The target is an acyl-CoA thioesterase, or possibly one domain of it, from the Bacteroidota/Chlorobiota group.

Target sequence: MGVVYNGNYLSYFEIGRNELMRHLGLAYTEVEKSGLILPVIDAYVKYIKPAYYDDVLEINARLDETLSAKIQFIYTISCNNVIIAEGYTNHVFANAETMKPVRPPKMYVELLQKHLGKL

Starting nanobody, numbered sequentially along the chain: EVQLVESGGGLVQAGGSLRLSCAASGRSISDYNLGWFRQAPGKERTFVARINSGDGITYYADSVKGRFTISRDNAKNTVYLQMNSLKPEDTAIYYCAAMLDGGHTQILNYWGQGTQVTVSS

Modelled complex:
């Protein structure tokens, strides 16, 4: 059959999120240097069309416009310019040592406002 | 951020050869699968060739097997496409791509802007 397992779509979202964070100057390594991590709280995937083996997929990831303690990334997955899946993940910043949630750091808030202000 | 820039395209007679290059800037592309796609006028972009990171295994579309060779030089942050025995059907814009392995799929992260190859009969 050659149909991609539905669970792989979360891994696709992660790939897109990692590239977006690098673009924003917030690669995981930069967040870790601040003593923070960005764990996933929950996720949603809507499966619109199947992906097949050997497909080349494009992942679009963006930050939600609403600034809050919960950070939401919004995704689409496309194949041949046709959207095949969409969804989101929700995250919070947490202290890397204690695992306790913290407010988004000032540098993240400033960077986010700078990018959202350019929409 | 990775920026990909293709070069080496042009006009060539059927039976001739061209070598395309794609230079990456910003970051090392050593962890990416690298590939070439092409888009003929009025047609969808199609796969031409890929070379995997790590193991270096190469894949080719049936239409180019035996005529085209993909290679990479991670030290120069560059991927190449040697195109021999060119046919008018090879006329297209050629795009370089950097991809991550999605298991049974390829996750396309970066495209180049393309370079025109025109093969006259």
């Amino acid at each position: 059959m050659g149909v991609v397992y539905n669970g792989n779509y979360l891994s696709y979202f992660e790939i897109g999120r990692n590239e977006l964070m690098r673009h924003l100057g917030l690669a995981y390594t930069e967040v870790e240097k601040s003593g923070l991590i960005l764990p996933v709280i929950d996720a949603y995937v809507k499966y619109i069309k199947p992906a097949y083996y050997d497909d080349v997929l494009e992942i679009n990831a963006r930050l939600d416009e609403t600034l809050s303690a919960k950070i939401q990334f919004i995704y689409t997955i496309s194949c041949n310019n046709v959207i095949i899946a969409e969804g989101y993940t929700n995250h919070v910043f947490a202290n890397a040592e204690t695992m306790k949630p913290v407010r988004p750091p000032k540098m993240y808030v400033e960077l986010l406002q700078k990018h959202l202000g350019k929409l | 951020e990775v920026q990909l820039v293709e070069s080496g395209g042009g006009l060539v007679q059927a039976g001739g050869s061209l070598r395309l290059s794609c230079a990456a800037s910003g970051r090392s592309i050593s962890d990416y699968n690298l590939g070439w796609f092409r888009q003929a006028p009025g047609k969808e972009r199609t796969f031409v060739a890929r070379i995997n990171s790590g193991d270096g295994i190469t894949y080719y579309a049936d239409s180019v097997k035996g005529r085209f060779t993909i290679s990479r030089d991670n030290a120069k942050n560059t991927v190449y496409l040697q195109m021999n025995s060119l046919k008018p059907e090879d006329t297209a814009i050629y795009y370089c791509a950097a991809m991550l392995d999605g298991g049974h799929t390829q996750i396309l992260n970066y495209w180049g802007q393309g370079t025109q190859v025109t093969v006259s009969s």

All structures and binding effects described here are predicted by computer, and none is measured in a lab.

What does Thr105Ala do in the nanobody's CDR3 loop? Computed binding goes down sharply. The threonine hydrogen-bonds to the target's Tyr12 and rests against Asp55 and Leu57, while the alanine variant cannot be placed reliably on the target. Losing both the hydroxyl and some bulk is the likely cause.

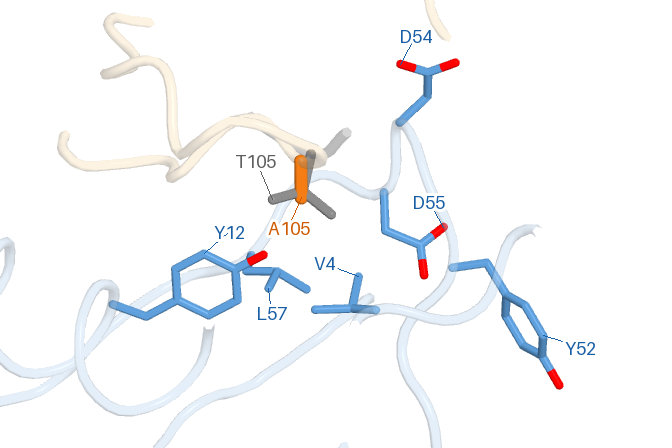
Thr105Ala near target Tyr12, Asp55 and Leu57, with the old side chain in gray, the new one in orange and target residues in blue. These views use one predicted model apiece and draw its polar contacts as dashes; the description keeps to bonds found in a majority of the models.

How about a long, positive side chain there, with Thr105Lys? This is a large predicted loss, and the binding geometry becomes uncertain. Lysine could in principle pair with the target's Asp55, but it is probably too long for the space threonine fills.

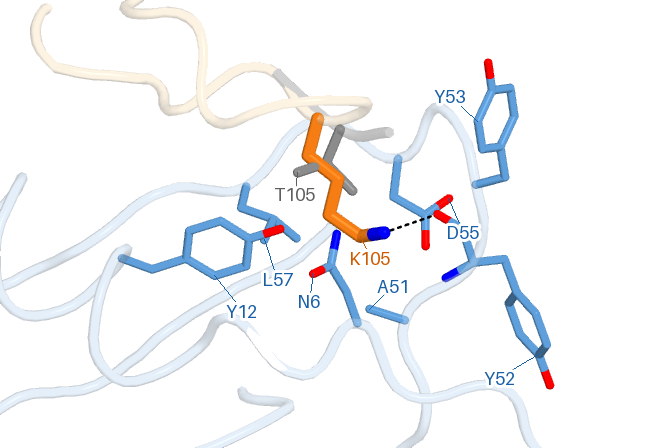
Thr105Lys, with target residues including Tyr12, Asp55 and Leu57.

And the opposite charge, Thr105Asp? It is predicted to diminish binding greatly, leaving no dependable model of the complex. Aspartate is close to threonine in size, but it would put a negative charge beside the target's Asp55 and greasy Leu57.

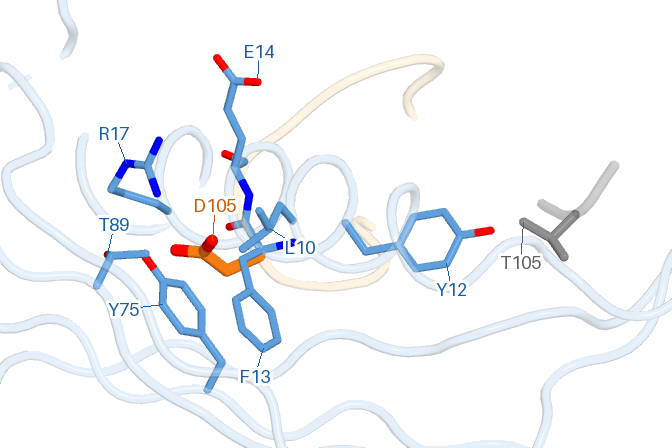
Thr105Asp overlaid on the earlier pose, with target residues including Tyr12, Phe13 and Glu14.

What happens with Thr105Arg? Predicted affinity is far lower, and again no convincing pose emerges. Taken together, these substitutions suggest that the site depends on a compact, uncharged side chain that can both pack and hydrogen-bond to the target's Tyr12. Thr105 stays.

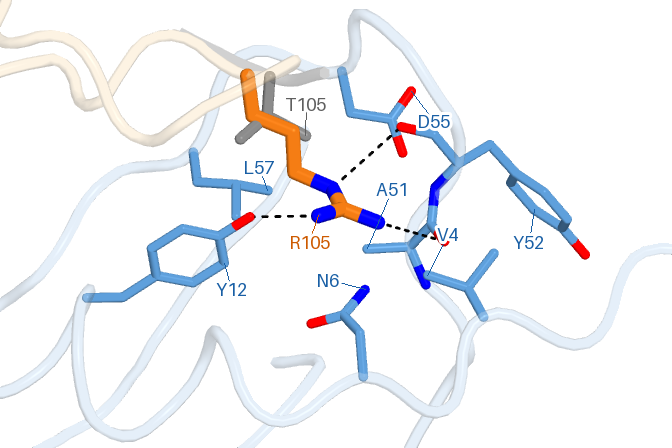
Thr105Arg, with target residues including Tyr12, Tyr52 and Asp55.

One position earlier in CDR3, what is the effect of His104Ala? The mutation is predicted to be damaging. Histidine lies against the target's Tyr53 and hydrogen-bonds to it, while its backbone pairs with that of Asp54. Alanine could keep the backbone pairing, so the missing ring may be why the variant's placement is unreliable.

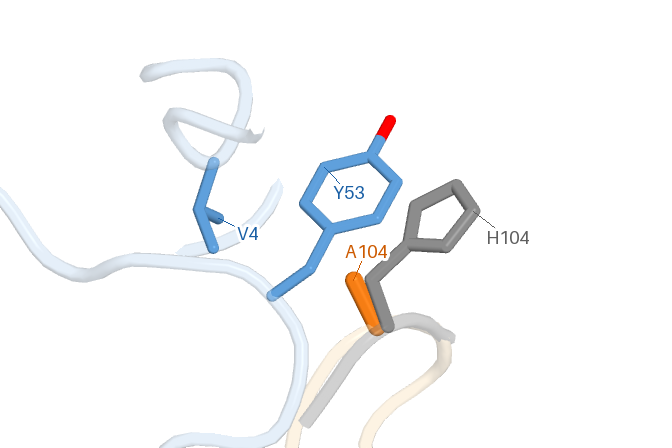
His104Ala beside target Val4 and Tyr53.

Over in CDR1, how does Tyr32Leu fare? Computed binding goes down. The tyrosine hydrogen-bonds to Glu19 on a target helix, which leucine's hydrocarbon side chain cannot do. That loss plausibly explains the result, though the variant's pose is too uncertain to confirm it.

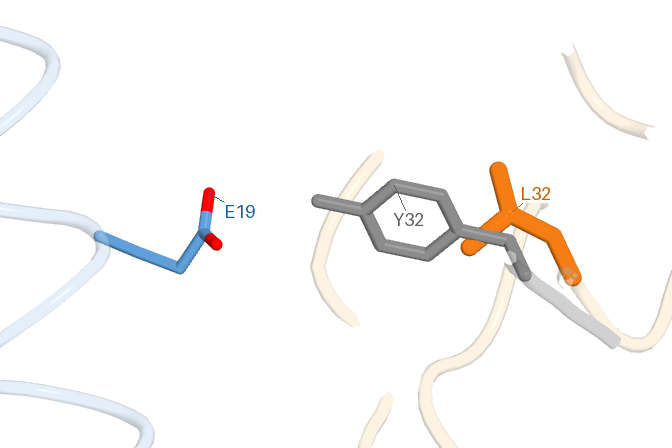
Tyr32Leu beside target Glu19.

Back in CDR3, what comes of Leu108Arg? A large predicted loss follows. Leu108 pairs backbone to backbone with Leu57 on a target strand. Arginine has the same backbone atoms, yet the variant finds no well-defined pose, so its long, charged side chain may get in the way of that pairing.

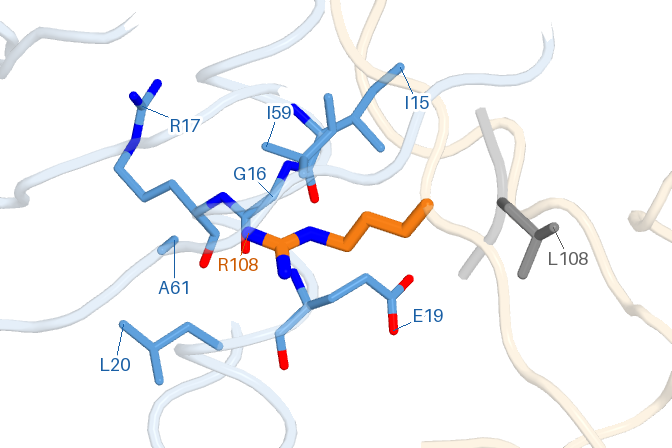
Leu108Arg overlaid on the earlier pose, with target residues including Ile15, Glu19 and Ile59.

What about Leu100Asp, also in CDR3? This is predicted to be severely damaging. The leucine only grazes the target's Ile15 and Glu19, so there is little packing to lose. Repulsion between the new aspartate and Glu19 is a likelier cause, although there is no trustworthy pose to check.

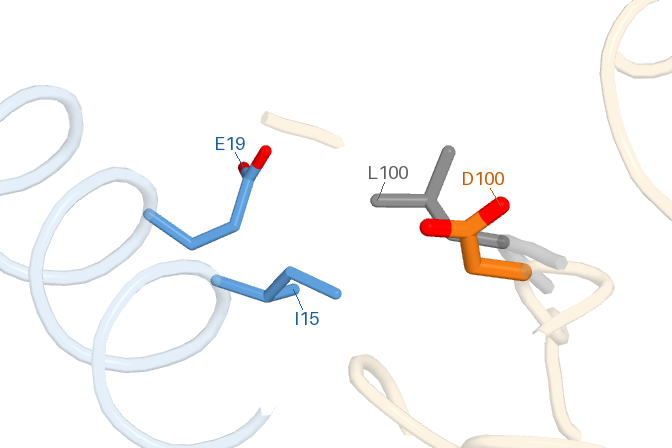
Leu100Asp near target Ile15 and Glu19.

How does Leu100Lys compare? It is predicted to boost binding, and this design becomes the running best. Where leucine made only glancing contact, lysine settles against the target's Ile15, presumably using the hydrocarbon part of its side chain. Its positive tip may also suit the neighborhood of Glu19, though no salt bridge appears in this model.

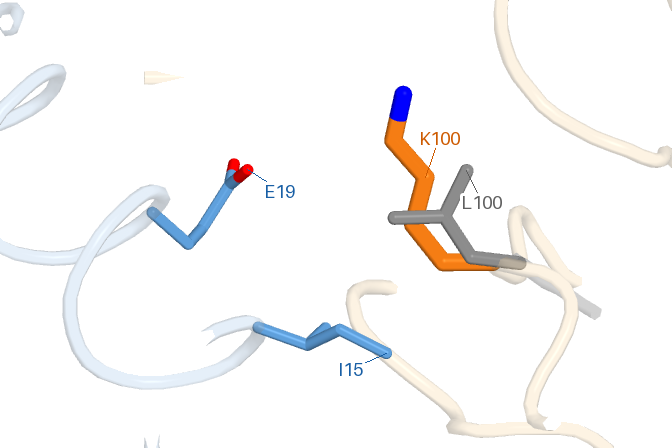
Leu100Lys near target Ile15 and Glu19.

With Lys100 in place, what does Leu108Ala do? Computed binding goes up, and the mutation joins the running best. Alanine gives up leucine's packing against the target's Glu58 but keeps the backbone bond to Leu57. Elsewhere, the nanobody's framework Arg45 gains a salt bridge to Glu58, Trp111 packs against target Val56, and His104 regains its hydrogen bond to Tyr53. A small side chain seems to leave room for the framework to approach the strand, which would also fit the result with arginine.

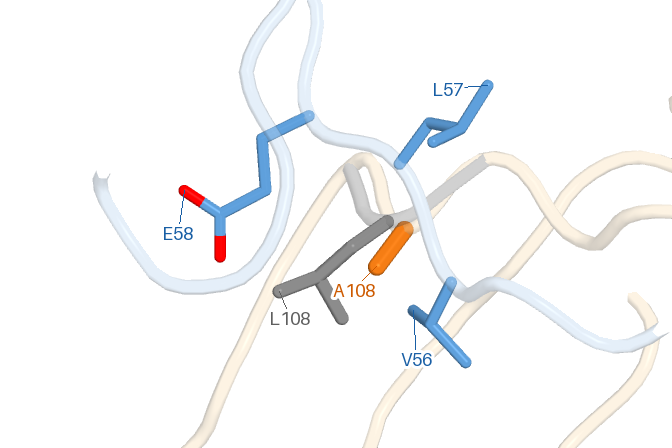
Leu108Ala beside target Val56, Leu57 and Glu58.

Next door, what is the effect of Ile107Arg? Predicted affinity is much lower. Ile107 nestles among the target's Tyr12, Ile15, Leu57 and Ile59, a hydrophobic patch where helix meets strand. Burying a charge there would be costly, which probably explains why the variant has no credible pose.

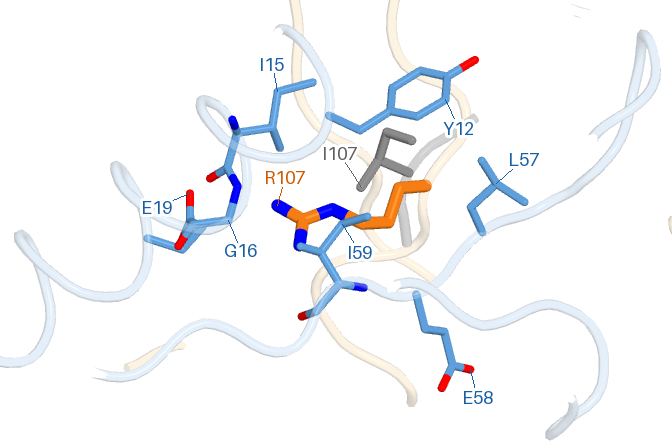
Ile107Arg overlaid on the earlier pose, with target residues including Tyr12, Ile15, Leu57 and Ile59.

How does Asn109Arg fare in the same loop? Computed binding is essentially unchanged, so the running best keeps asparagine. Arginine lies against the target's Glu19, as asparagine does, and adds a hydrogen bond to the backbone of Ile59. The nanobody's Lys100 also forms a salt bridge with Glu19. However, its Tyr110 loses contact with Glu19 and its Arg45 loses the bridge to Glu58, so gains and losses appear to cancel.

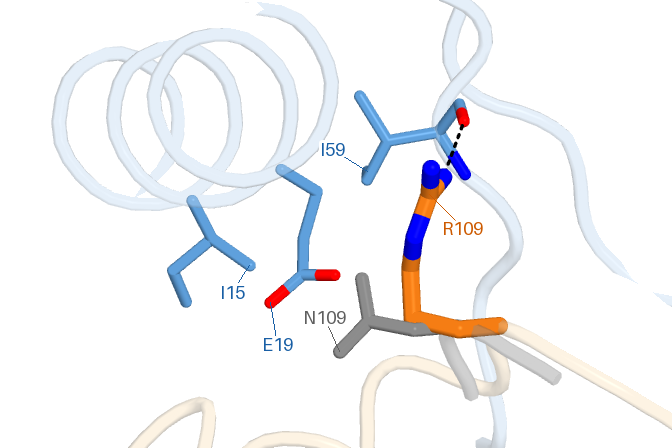
Asn109Arg near target Ile15, Glu19 and Ile59.

What happens when Gln106Gly removes a CDR3 side chain altogether? Computed binding drops steeply, and the pose becomes unreliable. Gln106 makes backbone hydrogen bonds to the target's Asp55 and Leu57. Glycine could make these too, but its flexibility may leave the loop less able to hold the extended shape they require.

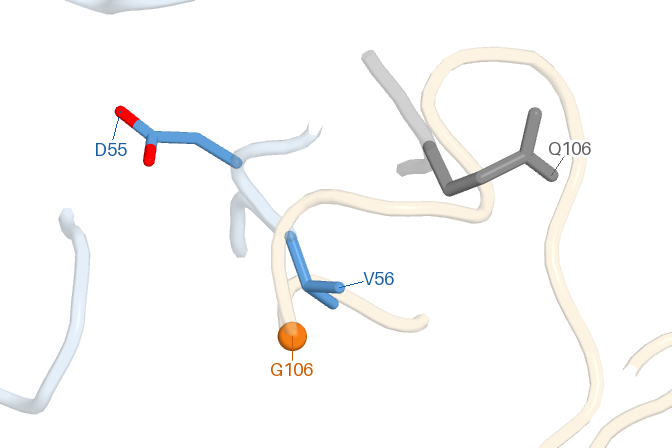
Gln106Gly overlaid on the earlier pose, beside target Asp55 and Val56.

What if Lys100Leu restores the original residue? The result is a large predicted loss, with no well-supported pose. The reversal removes lysine's packing against the target's Ile15, a contact that seems to outweigh having its charge near the like-charged Arg22. The starting design does dock with Leu100, so this position may matter more now that the nanobody carries Ala108.

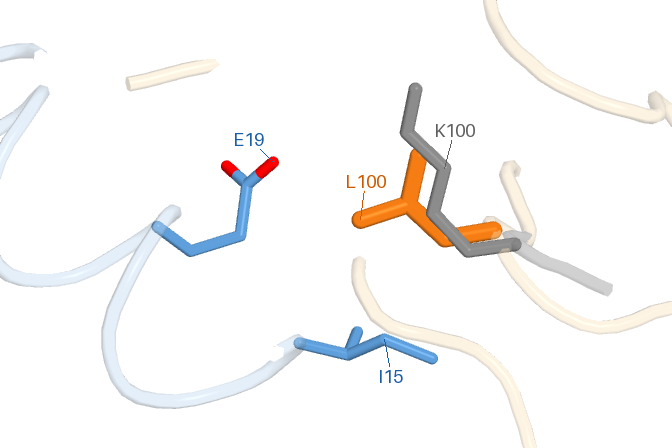
Lys100Leu overlaid on the earlier pose, near target Ile15 and Glu19.

What does an aromatic ring do in CDR3, with Gly102Phe? It is predicted to diminish binding substantially. Glycine only brushes the target's Tyr12, whereas phenylalanine packs against Asn8, Ser11, Tyr12 and Ile15, and the nanobody's Met99 gains contact with Val56. But the hydrogen bonds from Tyr32 to target Glu19 and from His104 to target Tyr53 disappear, as does Lys100's packing on Ile15. The ring seems to win its contacts by displacing established ones.

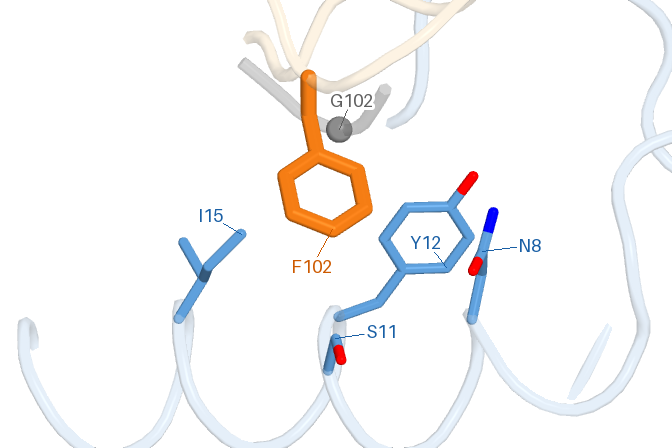
Gly102Phe beside target Asn8, Ser11, Tyr12 and Ile15.

Returning to position 109, how does Asn109Leu fare? This is a predicted gain, and it enters the running best. Leucine keeps asparagine's contact with the target's Glu19 and also reaches Ile15, probably extending the hydrophobic packing around the nanobody's Ile107. Framework Glu1 comes to rest against target His23. The design improves even though His104 loses its hydrogen bond to Tyr53 and Trp111 its packing on Val56, so neither contact appears essential.

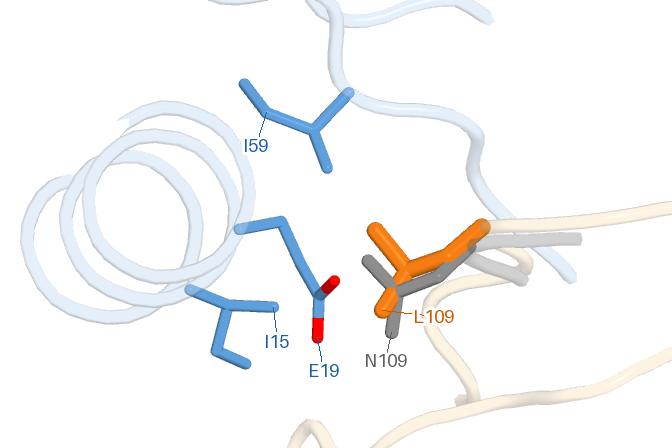
Asn109Leu near target Ile15, Glu19 and Ile59.

What is the effect of the conservative Ile107Val? It is predicted to be tolerated, with no clear gain, so isoleucine stays. The shorter valine still touches the target's Tyr12, Ile15 and Ile59, but no longer Leu57. The nanobody's Trp111 regains its packing on Val56, while Glu1 loses its packing on His23. Hydrophobic character seems to matter more here than exact size.

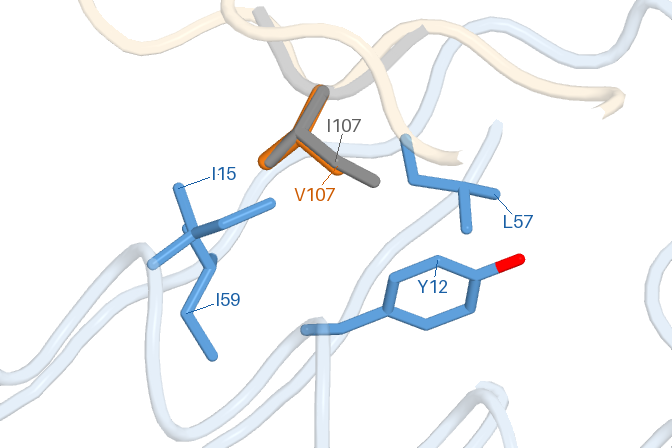
Ile107Val among target Tyr12, Ile15, Leu57 and Ile59.

And Ile57Thr, in the nanobody's CDR2? Predicted affinity stays about the same, and the mutation is not kept. Neither side chain makes lasting contact with the target, which is consistent with a neutral result.

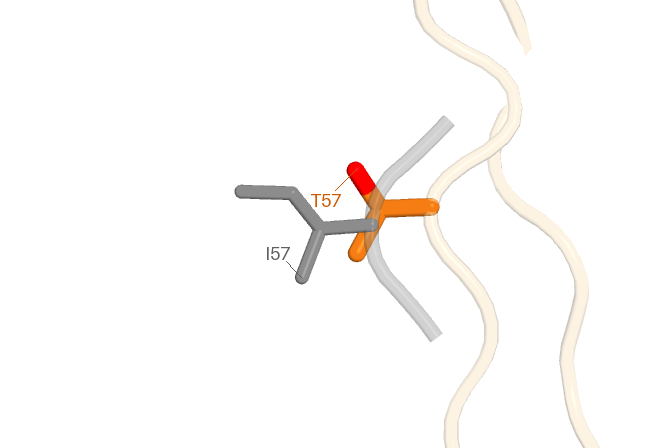
Ile57Thr, with no target residue close enough to be drawn.

The best design overall carries Leu100Lys/Leu108Ala/Asn109Leu. Its predicted binding is far better than that of the starting nanobody, and its interface is modelled with confidence.

Final sequence: EVQLVESGGGLVQAGGSLRLSCAASGRSISDYNLGWFRQAPGKERTFVARINSGDGITYYADSVKGRFTISRDNAKNTVYLQMNSLKPEDTAIYYCAAMKDGGHTQIALYWGQGTQVTVSS

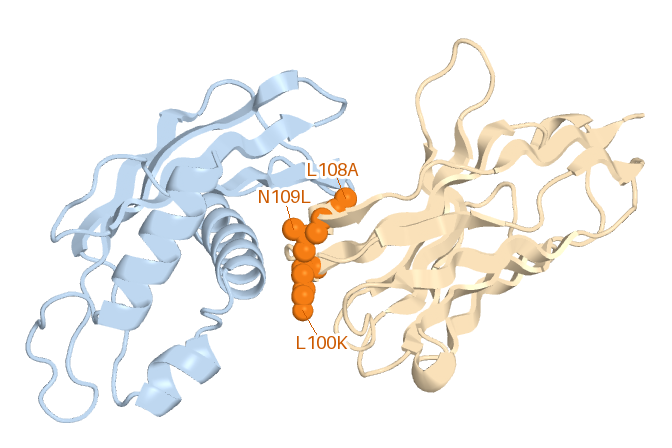
The final complex, with the target in pale blue, the nanobody in pale orange and the mutated side chains as orange spheres.

For this target, the predictions favor a CDR3 that pairs its backbone with target residues Asp54, Asp55 and Leu57 while covering the hydrophobic patch of Tyr12, Ile15, Leu57 and Ile59. On the nanobody, that means keeping the ring of His104 against target Tyr53, the compact, polar Thr105 beside target Tyr12, and Gln106 in the paired stretch. Position 107 suits a branched hydrophobic residue, either isoleucine or valine. Position 108 does best with a small alanine, which seems to let framework Arg45 reach target Glu58.

Along the target's helix, the models prefer lysine at nanobody position 100 and leucine at 109, both packed against Ile15. The target's Glu19 is well served by the nanobody's Arg27, Tyr32 and Tyr110, although only Tyr32 is tested by mutation.

The predictions argue against charged side chains at nanobody positions 105 and 107, arginine at 108, an acid at 100, glycine at 106 and a bulky ring in place of Gly102. Added contacts appear to help most when they leave the core of this interface in place.